The target was a DUF4946 domain-containing protein from Pseudomonas, or possibly one domain of it. Its site spread across several strands, a helix and nearby loops, mixing hydrophobic patches with charged side chains.

Target sequence: MFRPLPSLFVLLFTVASSVDAGAAEPQVTWPQGWIIESLPADAPVPAKGPSRQRATKNDASGNAVMVMELTASPVEPDHLVNLQGVLLEMRKSIQKDFFQGGYQSVCNKIHASVLGGASALETTCTITQNGRHVLSQTLVAALNEGNAYVLSYAGQAQVFVESQDEIQSVRNSLKL

The starting design was a three-helix minibinder of 73 residues: MSSSSNPLSVLFEINKKRAKKILEKLKSGDRSKLSPDDKAAAPTILAAVRTEDFSKEDIELLYEFRKKFFNSN

The two are predicted to dock like this:
């Protein structure tokens, strides 16, 4: 004869705030027919975790001819990000990598731009091999609501030119 | 033989080799093994990372490596 009396005096501290308090996931619409890859792959994405979305354009033979990548990296609340310094390092790293591979990379001046409504800095590089333009690459960096965002896209020289409408559509679709 | 005619694939291989070298240093647990040149690679370290080439744990190490760059600059 043992009757557990359930403790009905459970104070449920349900925080019923429908919390949109976390940073929203970046939203982007990739072009039709591109192959999409996301990290994390298929789990709910944390509101302030690192993330990467990648879209690849292939030719008819299945070879990659264009790639676009959006990454997010959380920034400590009390840290000031020097976006110009970040892009200077990115530009130097690109130039060094290509030089070691037997290529040359020349980038335009870092200039003001917009990424998903946030103020951004941008640079575009022309990659040559033996004087022939083989690749183009654009880098865009922005800080928004505690995340550093980088949009990076690269393509074979002719495909990069031909893809400008698709690229602009992606950039216009972006919500950070 | 004809893969050498795709310059985007060359970029991916260069970036993959660099990422693997940096991963070895990160896995050692001793960040003093990272040279200034290694640290300068952090902003672009993810450019050619594909899930088929790297484990989930390795990709997380590269994310943290890049995150530290943004928090140091």
């Amino acid at each position: 004869m043992f009757r557990p009396l359930p403790s009905l005096f459970v104070l449920l501290f349900t925080v019923a705030s429908s919390v949109d308090a976390g940073a929203a996931e970046p939203q982007v619409t990739w072009p039709q027919g591109w192959i999409i890859e996301s990290l994390p792959a298929d789990a709910p994405v944390p509101a302030k975790g690192p993330s990467r979305q990648r879209a690849t354009k292939n030719d008819a033979s299945g070879n990659a001819v264009m790639v676009m990548e959006l990454t997010a990296s959380p920034v400590e609340p009390d840290h000031l990000v020097n976006l110009q310094g970040v892009l200077l390092e990115m530009r130097k790293s690109i130039q060094k990598d290509f030089f070691q591979g037997g290529y040359q990379s020349v980038c335009n001046k870092i200039h003001a731009s917009v990424l998903g409504g946030a103020s951004a800095l941008e640079t575009t590089c022309t990659i040559t091999q033996n004087g022939r333009h083989v690749l183009s690459q654009t880098l865009v960096a922005a800080l928004n609501e505690g995340n550093a965002y980088v949009l990076s896209y690269a393509g074979q020289a002719q495909v990069f030119v031909e893809s400008q409408d698709e690229i602009q559509s992606v950039r216009n679709s972006l919500k950070l | 033989m004809s893969s050498s005619s795709n310059p985007l694939s060359v970029l991916f291989e260069i970036n993959k080799k660099r990422a693997k070298k940096i991963l070895e240093k990160l896995k050692s647990g001793d960040r003093s093994k990272l040279s200034p040149d290694d640290k300068a690679a952090a902003p672009t370290i993810l450019a050619a990372v594909r899930t088929e080439d790297f484990s989930k744990e390795d990709i997380e190490l590269l994310y943290e490596f890049r995150k530290k760059f943004f928090n140091s600059n």

All structures here were predicted, and every binding outcome was computed from them rather than measured. Each step was compared with the parent, meaning the best design up to that point.

The first step changed binder leucine 8 to glutamate, and the design was predicted to bind worse. Leu8, in helix 1, had nestled against the target's Ala64, Val65, Met66, Val67, Leu135 and Ala154. Glutamate kept only Ala64 and, in a shifted pose, lay near the target's negative Glu37. A carboxylate probably suited this greasy patch poorly.

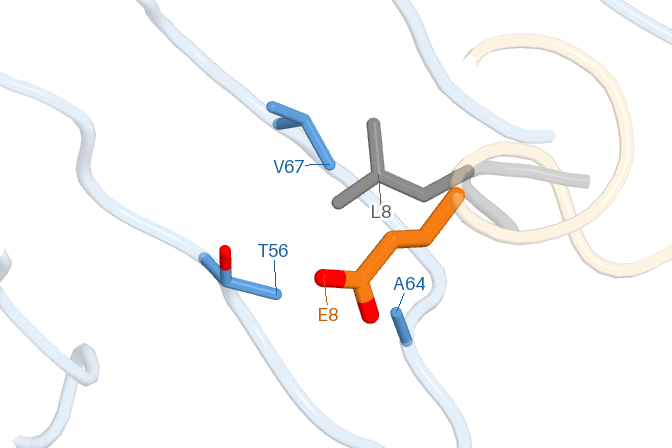
Leucine 8 to glutamate near target Thr56, Ala64 and Val67, with the old side chain gray, the new one orange and target residues blue. Dashes in these pictures mark polar contacts in a single prediction; the text goes by what most predictions agree on, which may be fewer bonds.

For the threonine 44 to asparagine variant, predicted affinity declined sharply. Thr44, in helix 2, had rested on the target's Met90, and the variant could not be placed with confidence. Asparagine lacks threonine's methyl group and branched shape, which may have mattered against a nonpolar neighbor.

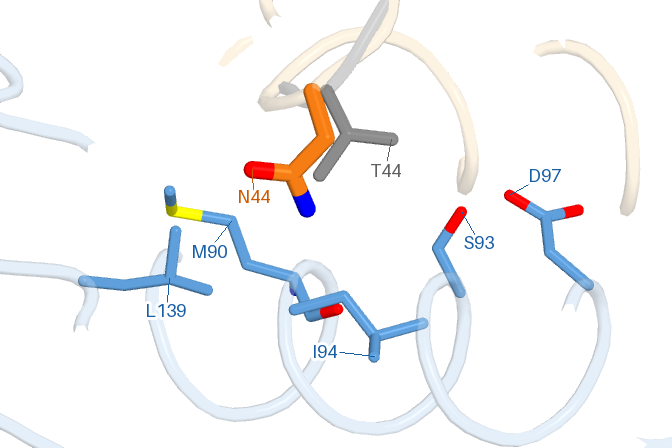
Threonine 44 to asparagine beside target Met90, Ser93 and Ile94.

Where leucine 8 to arginine and alanine 40 to leucine were made together, modelled affinity fell steeply. No reliable pose emerged. Ala40, in helix 2, had only grazed the target's Glu89 and Ser93. A charge in Leu8's hydrophobic patch was a plausible cause, but so was added bulk at position 40.

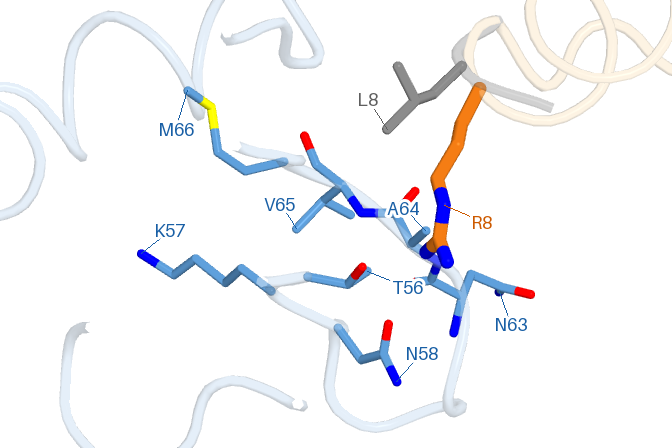
Leucine 8 to arginine near target Ala64, Val65 and Met66.

Given asparagine 6 to alanine plus lysine 67 to alanine, the binder was expected to bind far worse. Asn6, just ahead of helix 1, had hydrogen bonded to the target's Gln156 and Ala64 backbone, while Lys67 in helix 3 merely brushed target Pro74. The variant's placement was uncertain. Alanine cannot form side-chain hydrogen bonds, though this pair did not isolate that loss.

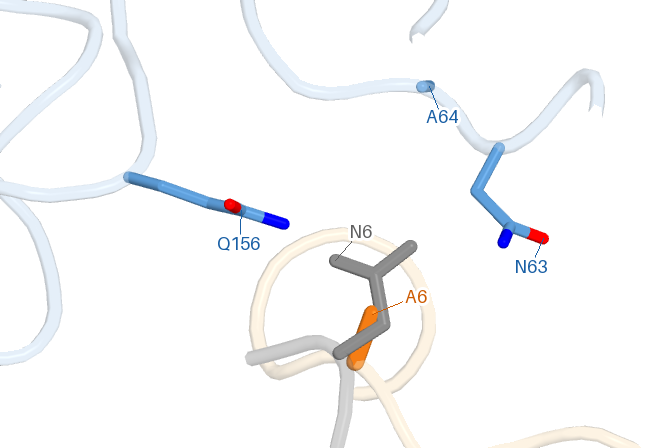
Asparagine 6 to alanine beside target Asn63, Ala64 and Gln156.

For the variant combining asparagine 6 to threonine with alanine 40 to serine, computed affinity dropped heavily. Again there was no trustworthy pose. Threonine's lone hydroxyl might not have bridged the target's Ala64 and Gln156 as the amide had, but the added polarity at position 40 could also have contributed.

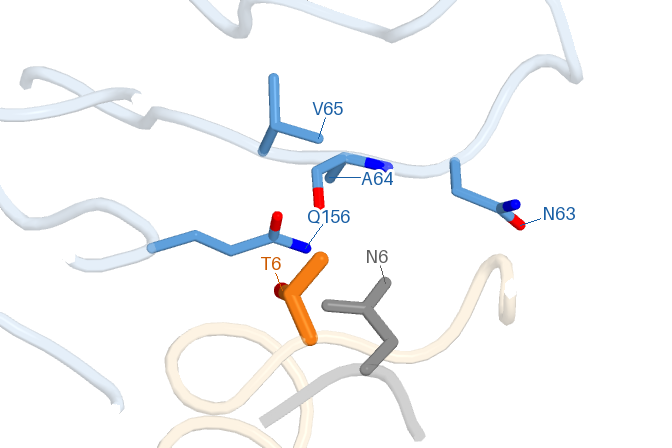
Threonine 6 replacing asparagine near target Ala64, Val65 and Gln156.

With asparagine 6 to lysine and phenylalanine 69 to glutamine, predicted affinity slipped. Lys6 only skimmed the target's Gln156, and both hydrogen bonds were gone. Phe69, in helix 3, had leaned on target Val86 and Glu89, whereas glutamine found no stable partner. The binder's Asn73 also lost its backbone bond to target Asn82. Either substitution could have been responsible.

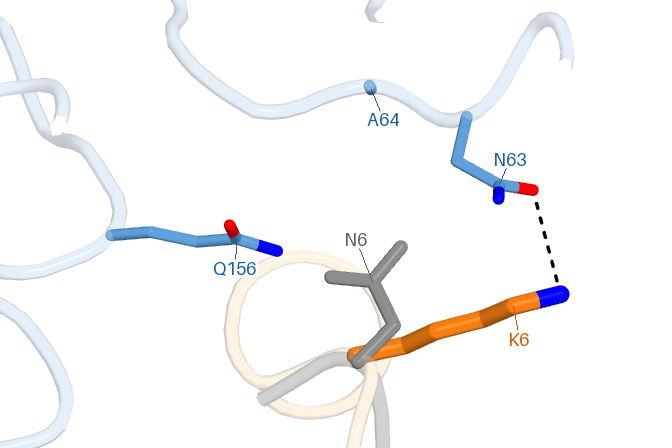
Asparagine 6 to lysine beside target Asn63, Ala64 and Gln156.

Given phenylalanine 70 to threonine, the design was predicted to bind worse. This helix 3 ring had contacted the target's Ser73, Val86, Ala148 and Val150, while its backbone hydrogen bonded to target His79. Threonine hardly reached Ser73, the pose moved, and the binder's Tyr63 and Phe69 lost packing too. The large ring seemed to seat this whole stretch of helix.

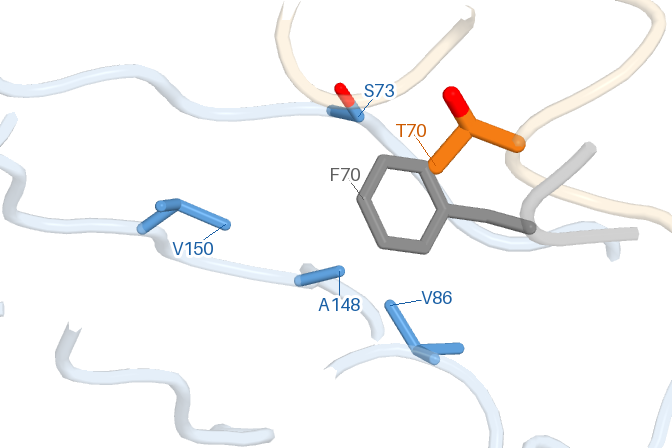
Phenylalanine 70 to threonine among target Ser73, Val86, Ala148 and Val150.

For the arginine 50 to glutamate variant, modelled affinity declined greatly. Arg50, in the loop after helix 2, had sat close to the target's Arg54, so reversing its charge might have seemed helpful. Yet no dependable pose was found. The target's acidic Glu37 was also nearby and may have repelled glutamate.

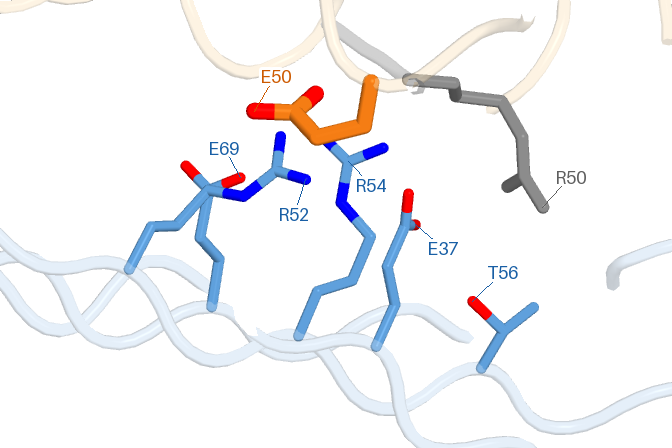
Arginine 50 to glutamate near target Glu37, Arg52 and Arg54.

Where leucine 8 to serine was made, expected affinity plunged. The model could not settle on a pose. Serine is small, polar and uncharged, so avoiding charge was apparently not enough: the patch around the target's Val65 and Leu135 seemed to need nonpolar bulk.

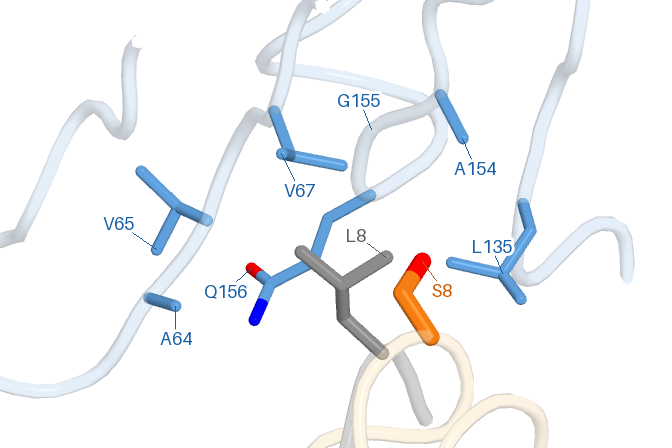
Leucine 8 to serine near target Ala64, Val65, Leu135 and Ala154.

Given tyrosine 63 to tryptophan, the binder was predicted to bind about as well as before. Tyr63, in helix 3, had lain against the target's Leu39, Pro50 and Ser51. Tryptophan kept the latter two and traded Leu39 for Arg52 and Thr71. This surface apparently accepted either aromatic ring, and the parent kept tyrosine.

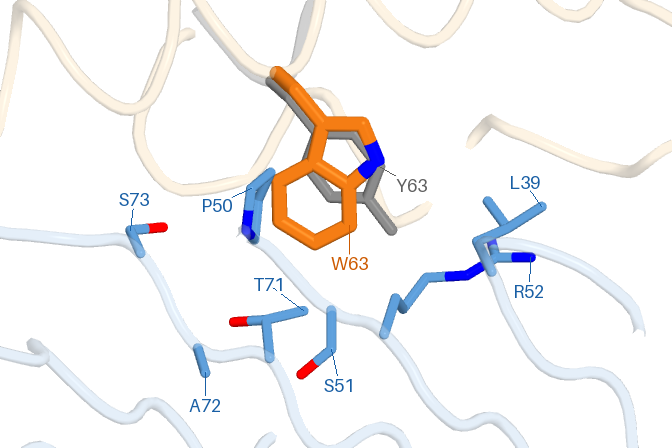
Tyrosine 63 to tryptophan beside target Pro50, Ser51, Arg52 and Thr71.

For the leucine 46 to serine variant, computed affinity declined. Leu46, in helix 2, had made only glancing contact with the target's Arg52, Arg54 and Glu69. The variant adopted a different pose, with the Ser46 backbone hydrogen bonded to target Tyr103. Leucine's hydrophobic bulk may have supported the original arrangement, although its light contacts did not establish that.

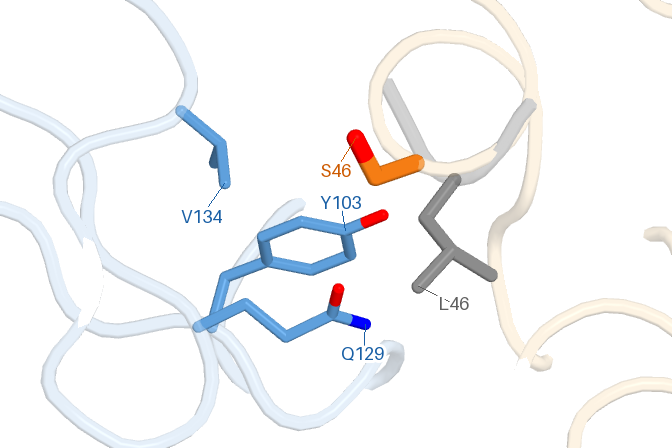
Leucine 46 to serine near target Tyr103, Gln129 and Val134.

Where asparagine 6 to glutamine was made alone, predicted affinity fell a long way. No convincing pose remained. Glutamine offers the same amide one carbon farther out, which suggested that bridging the target's Ala64 and Gln156 depended on asparagine's exact reach. That reading also fitted the earlier alanine, threonine and lysine variants.

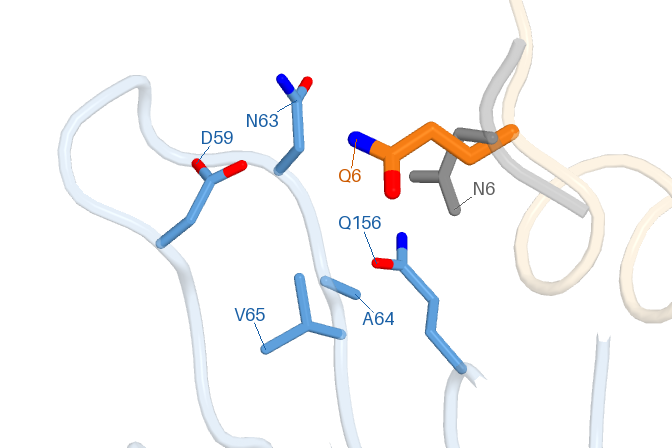
Asparagine 6 to glutamine near target Asn63, Ala64 and Gln156.

Given asparagine 73 to glutamine, the design was expected to bind better. This C-terminal residue kept its backbone hydrogen bond to the target's Asn82 and now also packed against Val86. The longer side chain plausibly added coverage, even though binder Tyr63 lost target Leu39 and binder Asn71 lost its bond to target Pro74. This variant became the parent.

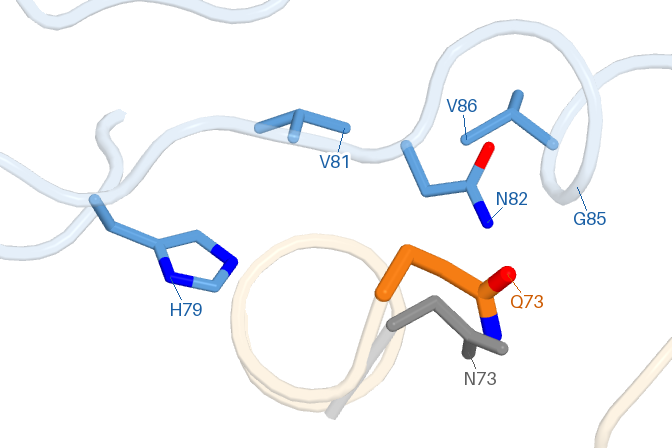
Asparagine 73 to glutamine beside target His79, Asn82 and Val86.

For the variant pairing leucine 46 to isoleucine with arginine 66 to methionine, predicted affinity improved. In the new parent, Leu46 had both packed against the target's Arg52 and made a backbone bond to it. Isoleucine kept the packing, while binder Ala47 switched its backbone bond from target Arg54 to Arg52. In helix 3, Arg66 had hydrogen bonded to and rested on target Thr71, whereas methionine lay against Ser73.

Removing a charge near the hydrophobic surface under binder Phe70 may have helped, as may isoleucine's branching, but their effects could not be separated. Both substitutions were carried forward.

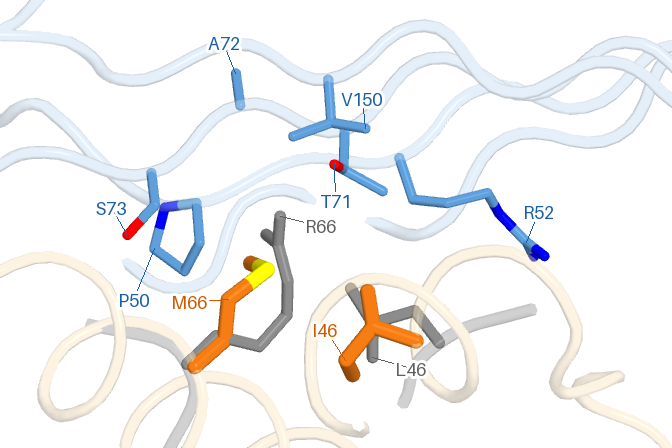
Arginine 66 to methionine and leucine 46 to isoleucine near target Arg52, Thr71 and Ser73.

Where leucine 8 to isoleucine was made, modelled affinity was essentially preserved. Isoleucine retained the target's Ala64, Val65, Leu135 and Ala154, exchanging Met66 for Gly155. Set beside the polar and charged variants, this suggested that hydrophobic volume mattered more than exact branching. Leucine stayed in the parent.

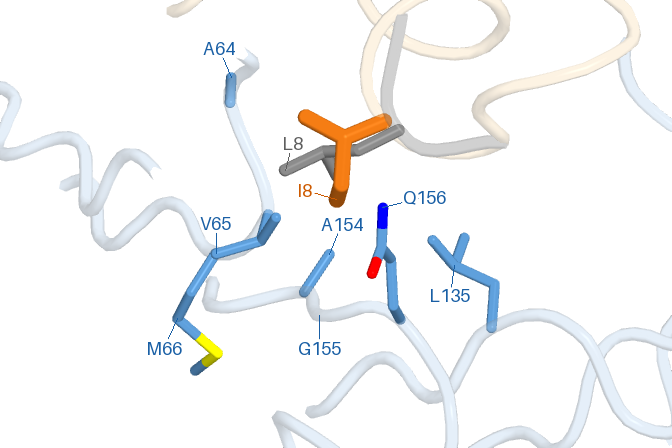
Leucine 8 to isoleucine among target Ala64, Val65, Leu135 and Ala154.

Given proline 36 to leucine and proline 43 to leucine, both in helix 2, the binder was predicted to bind far worse. Leu36 gained a contact with the target's Glu89, and Leu43 still touched Met90. Elsewhere, the Ala47 bond to target Arg52 vanished, as did a salt bridge the parent's Arg50 had made with target Glu37. The prolines may have shaped the helix in a way the added packing could not replace.

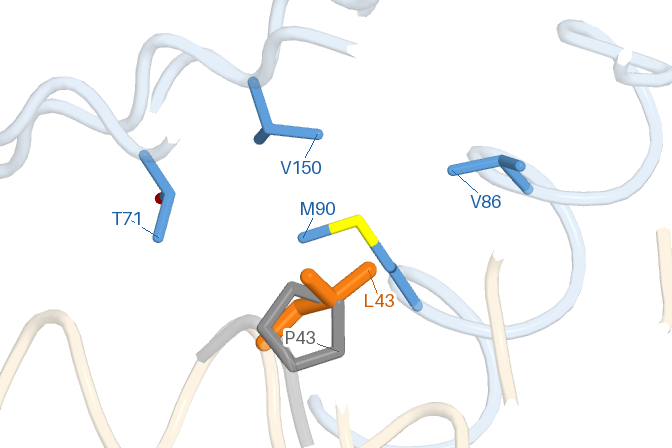
Proline 43 to leucine near target Val86, Met90 and Val150.

For the variant with leucine 26 to isoleucine and valine 49 to glycine, expected affinity declined steeply. Position 26, in helix 1, had no lasting target contact either way. Val49, in the loop after helix 2, had made a backbone hydrogen bond to the target's Arg52, while glycine only grazed Arg54. Glycine may have loosened the loop, though an effect of Ile26 on the fold remained possible.

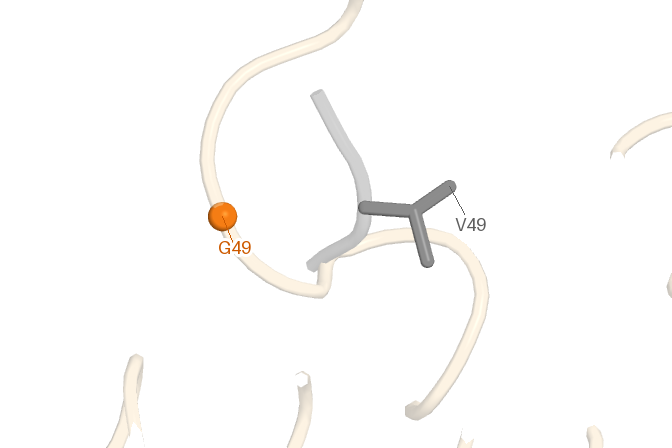
Valine 49 to glycine, with no target residue close enough to be drawn.

Where valine 49 to glutamine was combined with glutamate 60 to aspartate, predicted affinity slipped. Gln49 kept the backbone bond to the target's Arg52, and position 60 in helix 3 stayed without a regular partner. However, the Ala47 bond to target Arg52 and the Arg50 salt bridge with target Glu37 were lost. Valine's branching may have held this loop in register better than glycine or glutamine, but neither was tested alone.

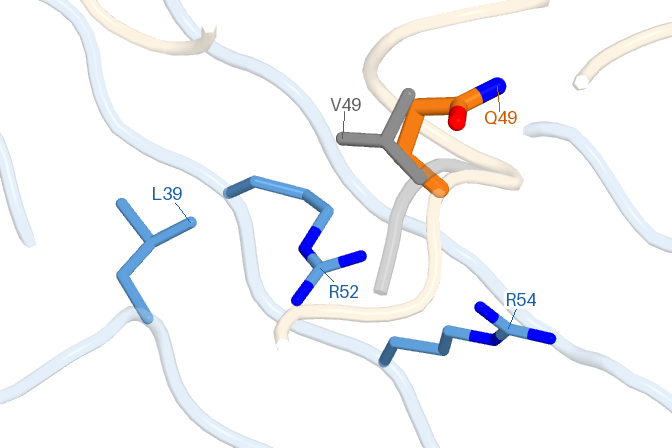
Valine 49 to glutamine beside target Leu39, Arg52 and Arg54.

The best design overall carried asparagine 73 to glutamine, leucine 46 to isoleucine and arginine 66 to methionine. It was predicted to bind far better than the start, with a confidently modelled interface.

Final sequence: MSSSSNPLSVLFEINKKRAKKILEKLKSGDRSKLSPDDKAAAPTIIAAVRTEDFSKEDIELLYEFMKKFFNSQ

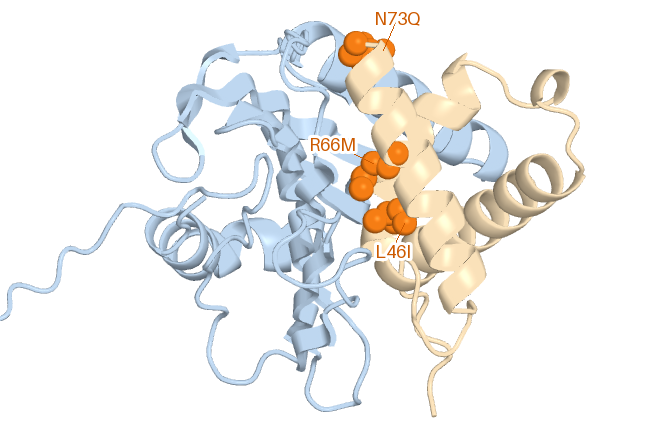
The final complex, with the target pale blue, the binder pale orange and the substituted side chains as orange spheres.

Taken together, the predictions favored two hydrophobic anchors on the binder: leucine or isoleucine at position 8, against the target's Val65, Leu135 and Ala154, and phenylalanine at 70, against target Val86, Ala148 and Val150. Beside them, they favored asparagine at 6 for its two hydrogen bonds and glutamine at 73 to reach target Val86. Either tyrosine or tryptophan served at 63.

Between the anchors, the models preferred Thr44 against the target's helix, Arg50 near target Glu37, and Ile46 and Met66 as a pair. Keeping Pro36, Pro43, Val49 and Phe69 also looked prudent, although those were only changed alongside other residues. The predictions argued against polar or charged side chains at 8, a small polar one at 46 or 70, a longer amide at 6, asparagine at 44 and a negative charge at 50.